# Fitting an antibody to a helical face of RecX

A surface that mixes exposed hydrophobic side chains with charged ones poses two problems: a binder must cover the former without stranding the latter away from water or a partner. This site on the regulatory protein RecX from Paracoccaceae was such a surface, largely helical and rich in leucine and arginine. All structures and binding outcomes here came from computation, and none from experiment.

Target sequence, possibly a single domain: MGELVAGEVGYQIQKHCPDIRMRRLRALGKLNRLADYARDQGYSDKDFDALSKDPEARALRDGRVDAYLNAQGVTKGDVDSYCQLGYREIEAKTFVGRLLR

Starting antibody Fv: VH: DVKLVESGGGLVKLGGSLKLSCAASGFSLYLSTFSWVRQTPEKRLELVAVINEFFGWIYYPDTVKGRFTISRDNAQNTLYLQMSSLKSEDTALYYCARSGGSFIGAMDYWGQGTTLTVSS VL: DVVMTQTPLSLPVSLGDQASISCRSSQSLLYEDGNTYLHWYLQKPGQSPKLLIYKVSNRASGVPDRFSGSGSGTDFTLKISRVEAEDLGVYFCSQSLEEPTTFGGGTKLEIK

Predicted complex (target, then binder):
Amino acid sequence: MGELVAGEVGYQIQKHCPDIRMRRLRALGKLNRLADYARDQGYSDKDFDALSKDPEARALRDGRVDAYLNAQGVTKGDVDSYCQLGYREIEAKTFVGRLLR
Amino acid sequence: DVKLVESGGGLVKLGGSLKLSCAASGFSLYLSTFSWVRQTPEKRLELVAVINEFFGWIYYPDTVKGRFTISRDNAQNTLYLQMSSLKSEDTALYYCARSGGSFIGAMDYWGQGTTLTVSS
Amino acid sequence: DVVMTQTPLSLPVSLGDQASISCRSSQSLLYEDGNTYLHWYLQKPGQSPKLLIYKVSNRASGVPDRFSGSGSGTDFTLKISRVEAEDLGVYFCSQSLEEPTTFGGGTKLEIK
């Protein structure tokens, strides 16, 4: 759950801030590792995908993303607020910041 | 028995629109990254659009951003490319391609392609 | 974007020859996980591209061992130890480390 939230935060930052790019290959690698772990636990790929599309799980994820952005001072439509968050995350080498450059 | 089959290509006038389809069989679209890759008349390969269904992340290069839209229909195992405001440089053979687990970043399955010709 | 440069553009051979194709990237393709994200595809006449080698040296399923890949950083080589008729076509290198994925211009392997 936390990794999915962090990935989406990174995606939102790069989507709105033209100076920042996301290292999507790194995030896709984490997806493959998570899928491998789920397979080891007996989940099918369909079951693993269904977790991300469950309406309650999606709403929880989206709410946590929005709460994080808001708490960090991001304002919808304000490009600079996304960029400033991205720069801080990169400099602090947070989980999110390690997905950005 | 993984197969990708593109369709919907044809002749379109400058500024026109066209929707391409990519039907997948032998696997589900779950957990895959799908790309549209075009081959120009000069035989160069260029990425056109990428979608990762699990994250819902989409990428377009600047050459097509705002004109092309990638989407998918999991119920029909079908990937789409809606193209608008077509230019002569969009004339190409369009492939859909899949990248999966152990081939992160490598496109391990390709369709046979469908041709778009943009005429003046 | 990462520029991929292939040489030669055309490689005429006789059947049974060894062939060698070069690919250079405009930046290192080595990533922090120890992998190098350089791949090779073969497009036979009238066909779509097919994955041949992934991550420099790993042969895709069904690829004969006469194909081998090598290299590091920015310089890569595909070798075919004994060219067969089924090997003819256009070879593309590609990188998948940086968005967008980019391809080399291709090398046409053809009969002399």
């Amino acid at each position: 759950m936390g990794e999915l939230v962090a990935g989406e935060v990174g995606y939102q930052i790069q989507k709105h801030c033209p100076d920042i790019r996301m290292r999507r290959l790194r995030a896709l690698g984490k997806l493959n590792r998570l899928a491998d772990y789920a397979r080891d636990q007996g989940y099918s790929d369909k079951d693993f995908d269904a977790l991300s599309k469950d309406p309650e799980a999606r709403a929880l994820r989206d709410g946590r993303v929005d709460a994080y952005l808001n708490a960090q001072g991001v304002t919808k439509g304000d490009v600079d607020s996304y960029c400033q968050l991205g720069y801080r995350e990169i400099e602090a080498k947070t989980f999110v910041g390690r997905l950005l450059r | 028995d993984v197969k990708l089959v593109e369709s919907g290509g044809g002749l379109v006038k400058l500024g026109g629109s066209l929707k391409l389809s990519c039907a997948a069989s032998g696997f589900s679209l779950y957990l895959s990254t799908f790309s549209w890759v075009r081959q120009t008349p000069e035989k160069r390969l260029e990425l056109v659009a990428v979608i990762n269904e699990f994250f819902g992340w989409i990428y377009y290069p600047d050459t097509v951003k705002g004109r092309f839209t990638i989407s998918r229909d999991n119920a029909q195992n079908t990937l789409y490319l809606q193209m608008s405001s077509l230019k002569s440089e969009d004339t190409a053979l369009y492939y859909c391609a899949r990248s999966g687990g152990s081939f992160i970043g490598a496109m391990d399955y390709w369709g046979q392609g469908t041709t778009l010709t943009v005429s003046s | 974007d990462v520029v991929m440069t292939q040489t030669p553009l055309s490689l005429p051979v006789s059947l049974g020859d060894q062939a060698s194709i070069s690919c250079r990237s405009s930046q290192s393709l080595l990533y922090e996980d120890g992998n190098t994200y350089l791949h090779w595809y073969l497009q036979k006449p009238g066909q779509s591209p097919k994955l041949l080698i992934y991550k420099v040296s790993n042969r895709a399923s069904g690829v004969p061992d006469r194909f081998s890949g090598s290299g590091s950083g920015t310089d890569f080589t595909l070798k075919i130890s004994r060219v067969e008729a089924e090997d003819l076509g256009v070879y593309f290198c590609s990188q998948s480390l940086e968005e967008p994925t980019t391809f080399g211009g291709g090398t046409k392997l053809e009969i002399k």

Antibody residues carry the prefix VH or VL and are numbered sequentially along each chain, without an antibody numbering scheme. Unprefixed residues belong to RecX. Each candidate was built on the running best and compared with it.

## The VH loops and the light-chain edge

The first candidate was VH L31N/G101E. VH L31 had packed against L31, D45 and F48, while VH G101 only grazed N32. The ranking was essentially unchanged, and the starting design was kept. The asparagine hydrogen-bonded to N32, and the glutamate formed a salt bridge with R39 but lay near the like-charged D36. Polar gains may have offset lost packing and repulsion.

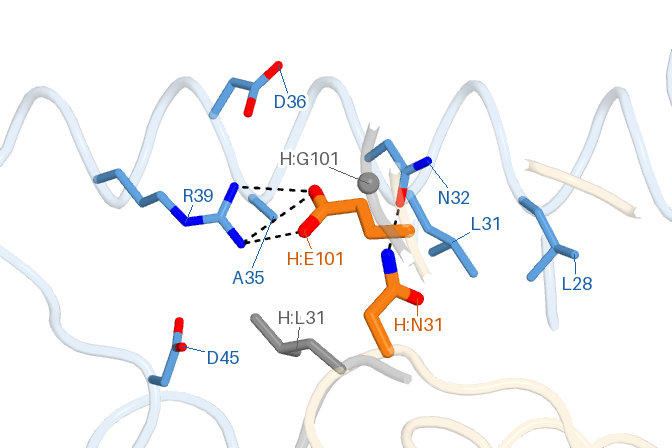
VH L31N/G101E near target L31, N32, D36 and R39, with old side chains in gray, new ones in orange and target residues in blue. These views use one predicted model apiece and draw its polar contacts as dashes; the text follows the consensus of the predictions, so the two can differ.

VL E99L replaced a glutamate that lay against R24 and formed a salt bridge with it. This candidate ranked far lower. No reliable pose emerged, so its contacts could not be read, but the loss of a charge partner for R24 was a plausible cause.

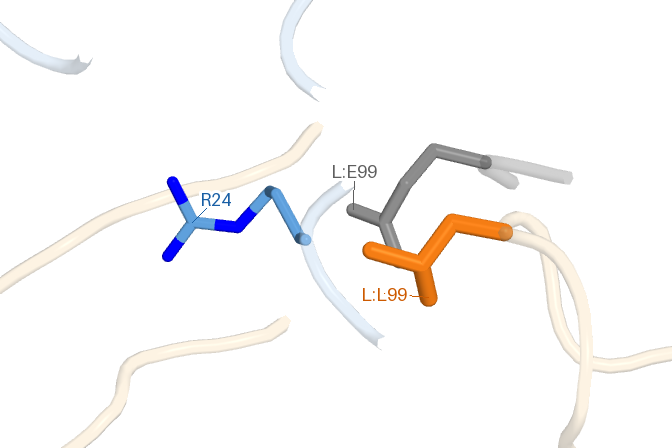
VL E99L with target R24.

VH L31Y/G105K changed the leucine that met L31, D45 and F48, along with a glycine that had no steady contact. The modelled interaction got weaker. The tyrosine reached A35 and hydrogen-bonded to R39, the lysine found no lasting partner, and VH F54 lost L4 and L31. That hydrophobic loss may have outweighed the gains.

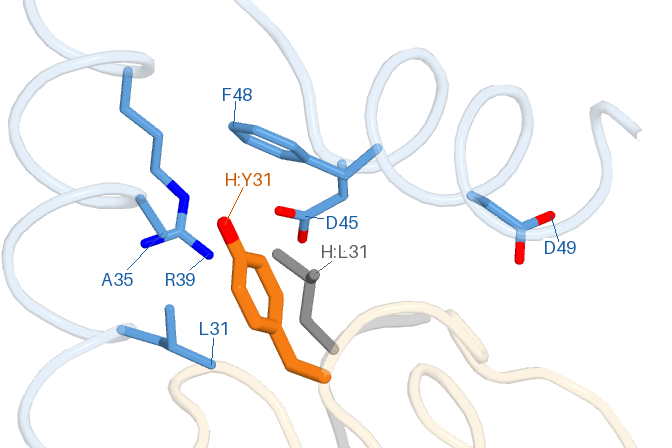
VH L31Y among target L31, A35, R39 and F48.

Next came VH F54M/F55Y with VL S96T. Both phenylalanines had covered L4 and L31, VH F54 also met F48 and S52, and the serine brushed L25. The combination was predicted to be damaging. Contacts changed little, except that the methionine missed S52. Poorer filling or an awkwardly placed tyrosine hydroxyl might have contributed.

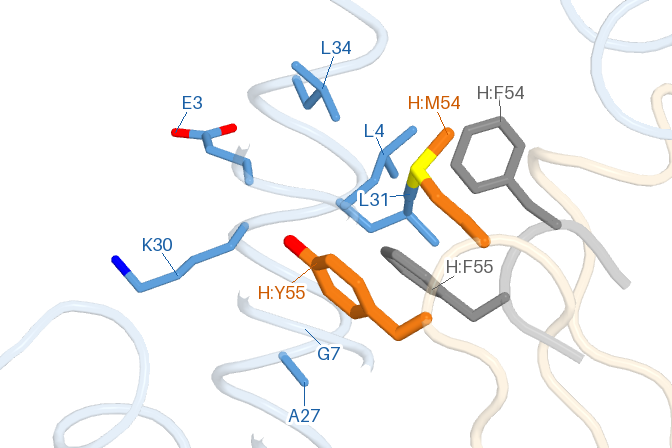
VH F54M/F55Y near target L4, A27 and L31.

VL Y37H altered a ring resting on L25. It ranked lower. Histidine still touched L25, but VL Y31 lost its hydrogen bond to R26, suggesting that the larger tyrosine helped organize CDR-L1.

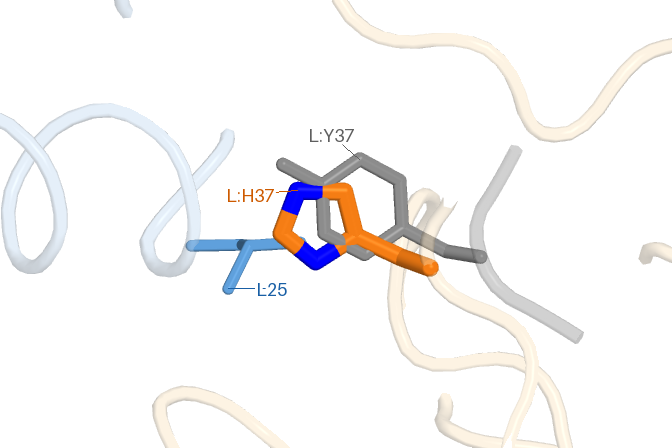
VL Y37H beside target L25.

VH G100I added a branched side chain to CDR-H3 where glycine had made no stable target contact. The predicted interaction weakened. Isoleucine gained no steady partner, while VH I104 lost N32 and VL Y31 lost its bond to R26. The added bulk probably disturbed the neighboring loops.

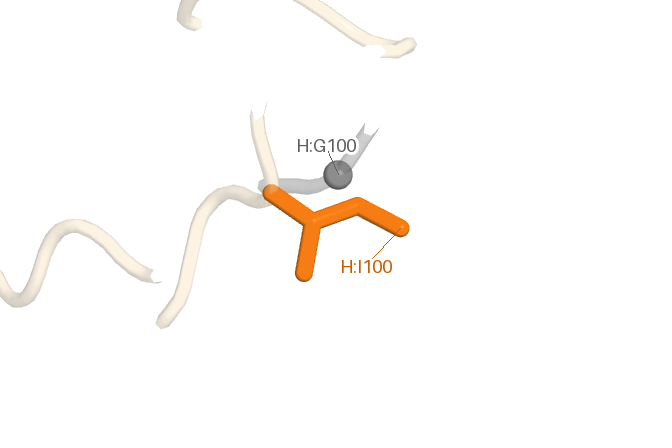
VH G100I, with no target residue close enough to be drawn.

## CDR-H2 and the arginine-rich flank

VH F55M exchanged the ring lying on L4 and L31 for a flexible chain. The candidate ranked higher and became the running best. Methionine kept both leucine contacts and reached R61, and a backbone hydrogen bond to R58 appeared. An unbranched hydrophobic chain seemed to follow this surface better than a rigid ring.

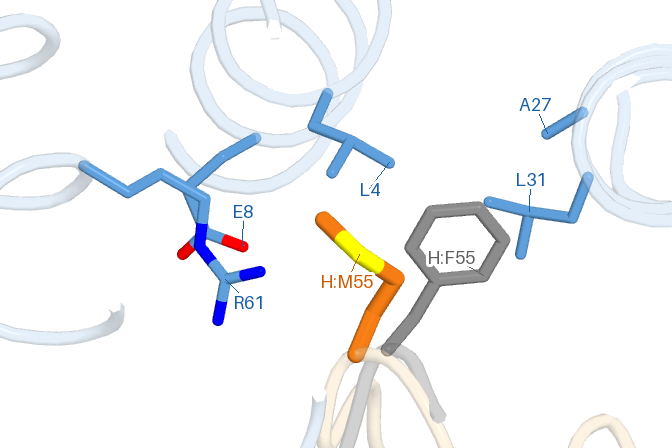
VH F55M with target L4, L31 and R61.

VH L31Y/I58W was then combined with VL Y31D. In the running best, VH L31 only skimmed A35, VH I58 made a backbone hydrogen bond to Y11, and VL Y31 packed on L25 and R26 while bonding to the R26 backbone. The modelled interaction became weaker. The pose shifted: the new tyrosine bonded to R39, the tryptophan backbone to R24, and the aspartate paired with R23 and R26. These additions apparently failed to repay the loss of VH F54 on L31 and VL Y37 on L25.

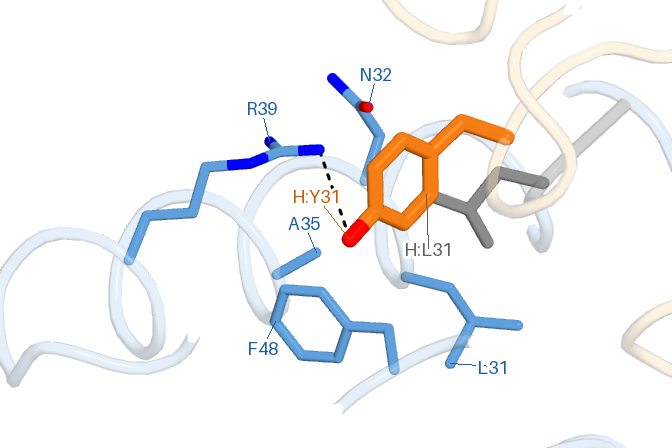
VH L31Y near target N32, A35 and R39.

VH L31E/F54H replaced the leucine skimming A35 and the phenylalanine covering L31, F48 and S52. This pair ranked lower. The glutamate had no steady contact, and the histidine turned to hydrogen-bond with D49. Uncovering the hydrophobic patch was the likely cost.

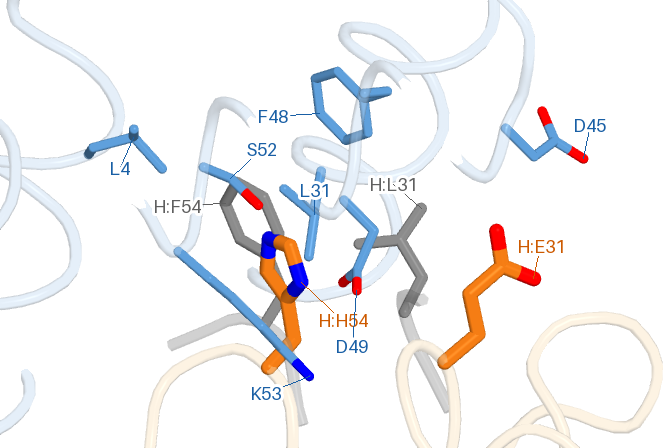
VH L31E/F54H near target L31, F48, D49 and S52.

In VH M55L with VL E98Q, the methionine had spanned L4, L31 and R61, and the glutamate had paired with R101. The predicted interaction got much weaker. In a shifted pose, leucine sat on A27, L28 and L31, while glutamine only brushed R24. Either the shorter hydrophobic reach or the missing salt bridge could have been responsible.

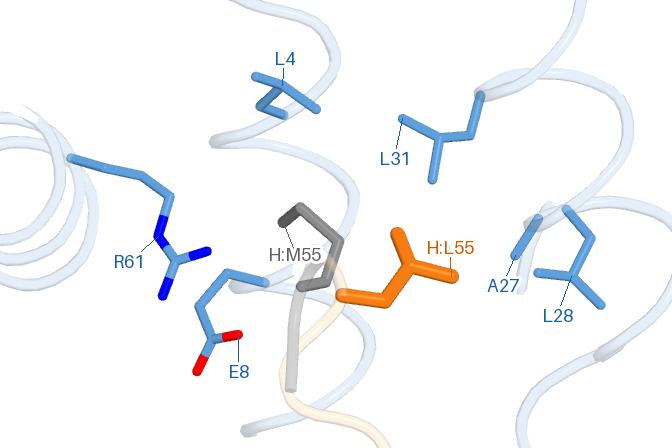
VH M55L among target L4, A27, L28, L31 and R61.

VL Y31H/T101D changed the tyrosine against L25 and R26 and a threonine that barely reached R24. The pair was predicted to be advantageous and was carried forward. Histidine retained L25 alone, while aspartate formed a salt bridge with R24; VH Y30 also gained packing on R39, and VH F54 on L51. The new charge pair was an appealing explanation, although neither substitution was tested alone.

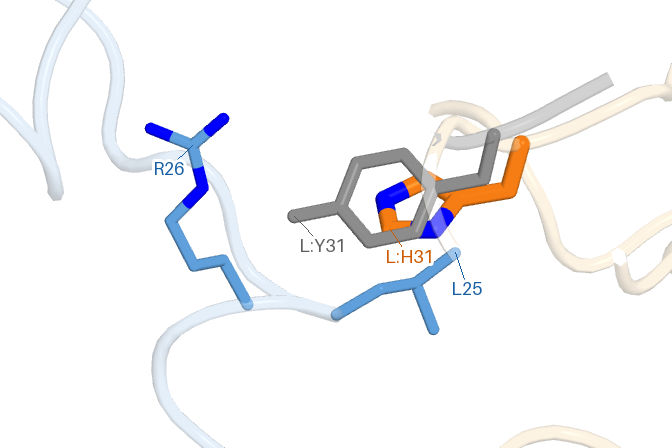
VL Y31H beside target L25 and R26.

## Around the Y11 helix and the neighboring arginines

VH N52D/W57D was joined by VL Y37I. The asparagine had lightly touched L28 and L31, and the tyrosine lay on L25. The tryptophan had covered G7, E8, Y11, M22, A27 and L28, with a hydrogen bond to E8. The candidate ranked far lower. The pose moved, leaving VH D52 against R24, VH D57 bonded to Q14 and the isoleucine without a steady partner. Losing the broad indole surface probably mattered, since aspartate could not cover the same ground.

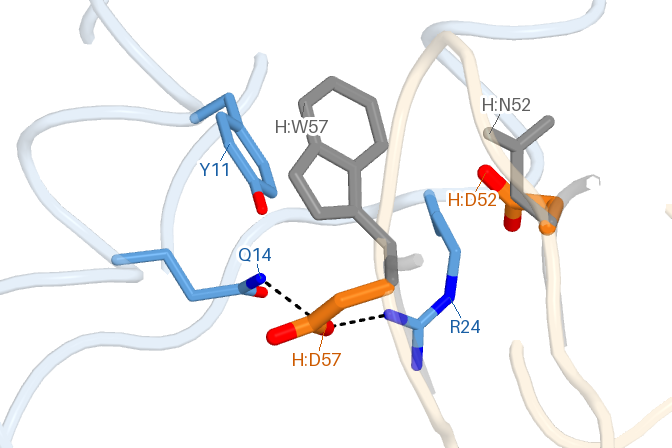
VH N52D/W57D with target Y11, Q14 and R24, the old binder laid onto the new pose.

VH G56A/I58L flanked that tryptophan, where the glycine had grazed Y11 and the isoleucine backbone had hydrogen-bonded to it. These modest substitutions were predicted to be severely damaging. Alanine packed on Y11, but the backbone bond disappeared and VH Y30 lost R39. The CDR-H2 turn may have needed glycine's conformational freedom, the β-branched isoleucine, or both.

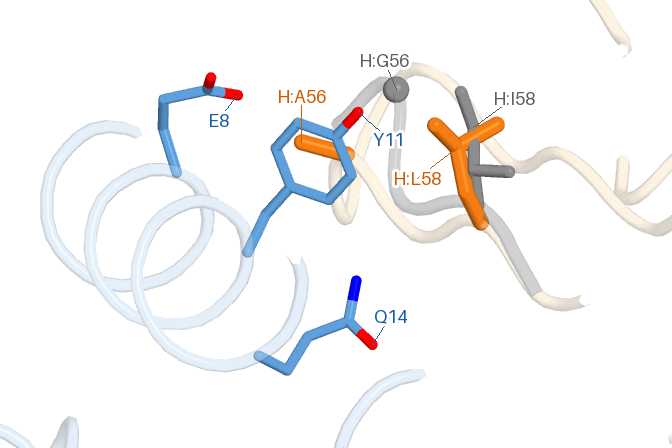
VH G56A/I58L near target E8, Y11 and Q14, the old binder laid onto the new pose.

VL E32Y/D101Q removed the acids paired with R26 and R24, respectively. The modelled interaction weakened sharply. Tyrosine packed against R26 and hydrogen-bonded to it, whereas glutamine held no steady contact. Neutral polar groups appeared to be poor replacements for this pair of charges.

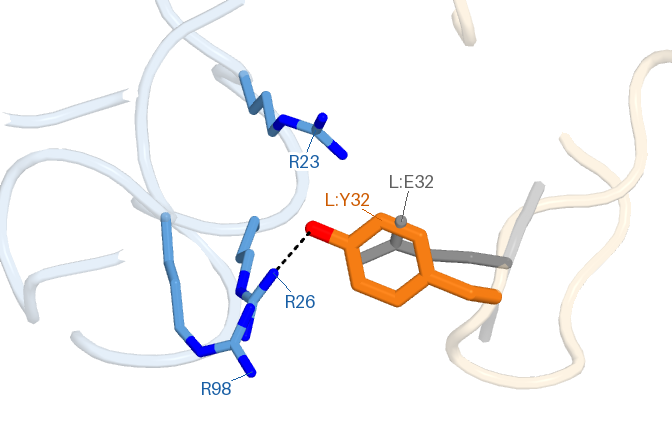
VL E32Y near target R23, R26 and R98.

## The patch around L4, L31 and F48

VH M55W enlarged the side chain lying across L4, L31 and R61. It ranked lower. Tryptophan bonded to the L4 backbone and touched L4, G7, E8, A27, L31 and L99, but missed R61; meanwhile VH F54 lost L51 and VH W57 lost G7. The large ring seemed to gain contacts at its neighbors' expense.

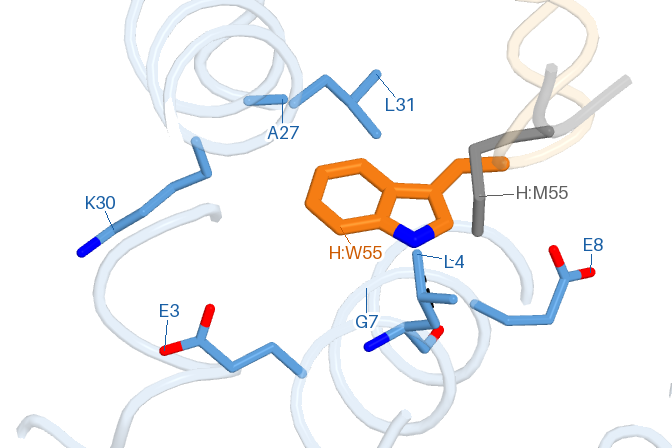
VH M55W among target L4, G7, E8, A27 and L31.

VH Y30M/N52Q came with VL L97F. The tyrosine had packed on A35, R39 and F48 and hydrogen-bonded to R39. The asparagine had only skimmed L28 and L31, and the leucine R24 and L25. The modelled interaction got stronger, making this the running best. Methionine kept the tyrosine's packing partners and added D45, glutamine remained marginal, and phenylalanine settled on L25. VL E98 also gained a salt bridge with R21. Better packing on both sides was plausible, though no single substitution could be credited.

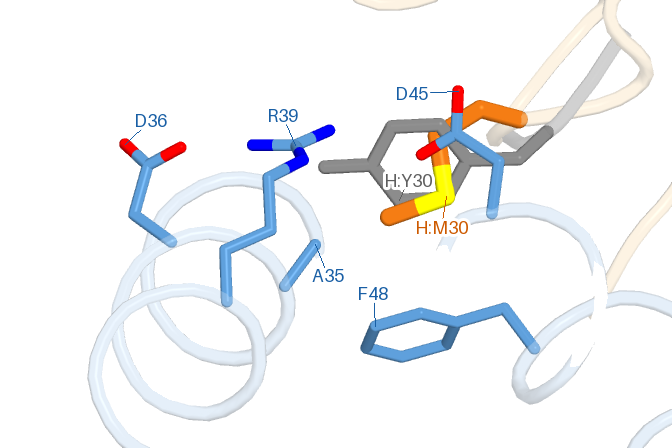
VH Y30M near target A35, R39, D45 and F48.

VH F54Y with VL F97N altered two rings, the first covering L4, L31, F48, L51 and S52 and the second L25. The ranking fell. Tyrosine retained only S52, asparagine scarcely met L25, and VL E98 and VL E99 lost their bonds to R21. Added polarity probably suited these hydrophobic surfaces poorly.

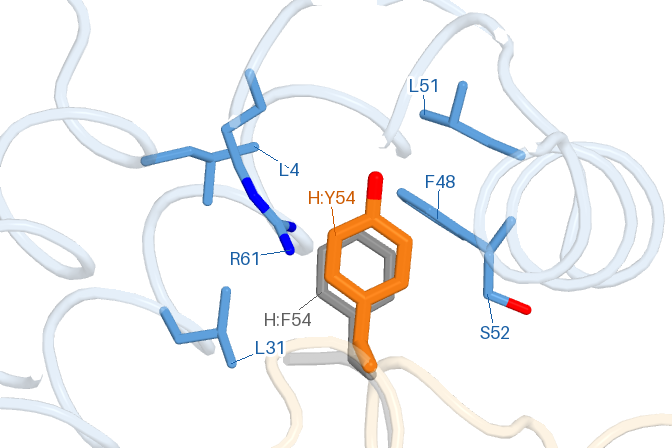
VH F54Y near target L4, L31, F48, L51 and S52.

VH M30Y/M55F restored the starting aromatics in place of the methionines, one lying on A35, R39, D45 and F48 and the other on L4, L31 and R61. This candidate ranked far lower. Tyrosine hydrogen-bonded to R39 and D45 but left A35, phenylalanine missed R61, and VH F54 lost L51. The result supported flexible packing at these positions, without separating their contributions.

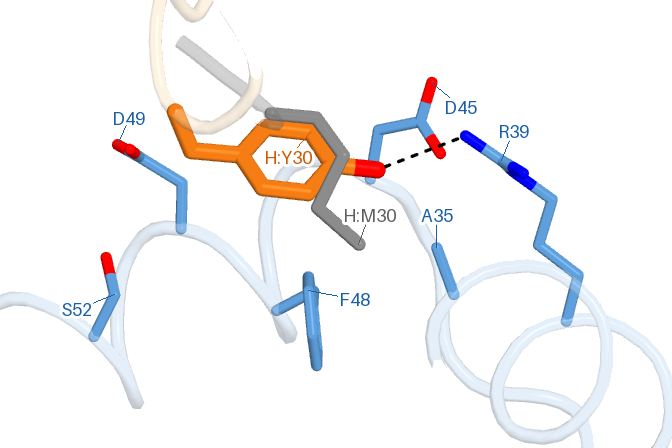
VH M30Y near target A35, R39, D45 and F48, the old binder laid onto the new pose.

## What this surface asked of a binder

The overall best carried VH Y30M/N52Q/F55M and VL Y31H/L97F/T101D. It ranked far higher than the start, with a confidently predicted interface.

Final sequences: VH: DVKLVESGGGLVKLGGSLKLSCAASGFSLMLSTFSWVRQTPEKRLELVAVIQEFMGWIYYPDTVKGRFTISRDNAQNTLYLQMSSLKSEDTALYYCARSGGSFIGAMDYWGQGTTLTVSS VL: DVVMTQTPLSLPVSLGDQASISCRSSQSLLHEDGNTYLHWYLQKPGQSPKLLIYKVSNRASGVPDRFSGSGSGTDFTLKISRVEAEDLGVYFCSQSFEEPDTFGGGTKLEIK

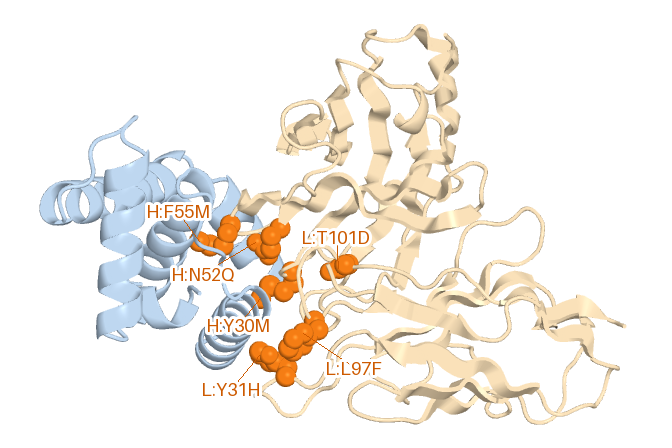
The final complex, with the target in pale blue, the binder in pale orange and side chains that differ from the start as orange spheres.

The predictions favored a hydrophobic CDR-H2, with VH F54 over L31, F48 and L51, and VH W57 against G7 and Y11 while bonding to E8. They also favored keeping VH G56 and VH I58, along with the backbone bond to Y11. Methionine suited VH 55, across L4, L31 and R61, and with less direct evidence VH 30, beside A35 and F48.

On the light chain, the preferred arrangement placed rings at VL 31, VL 37 and VL 97 around L25, and acids at VL 32, VL 98, VL 99 and VL 101 facing R21, R24, R26 and R101.

The predictions argued against neutralizing those acids, adding polarity at VH 54, or adding bulk at VH 55 or VH 100. Extra contacts generally did not help when they displaced the hydrophobic packing already in place.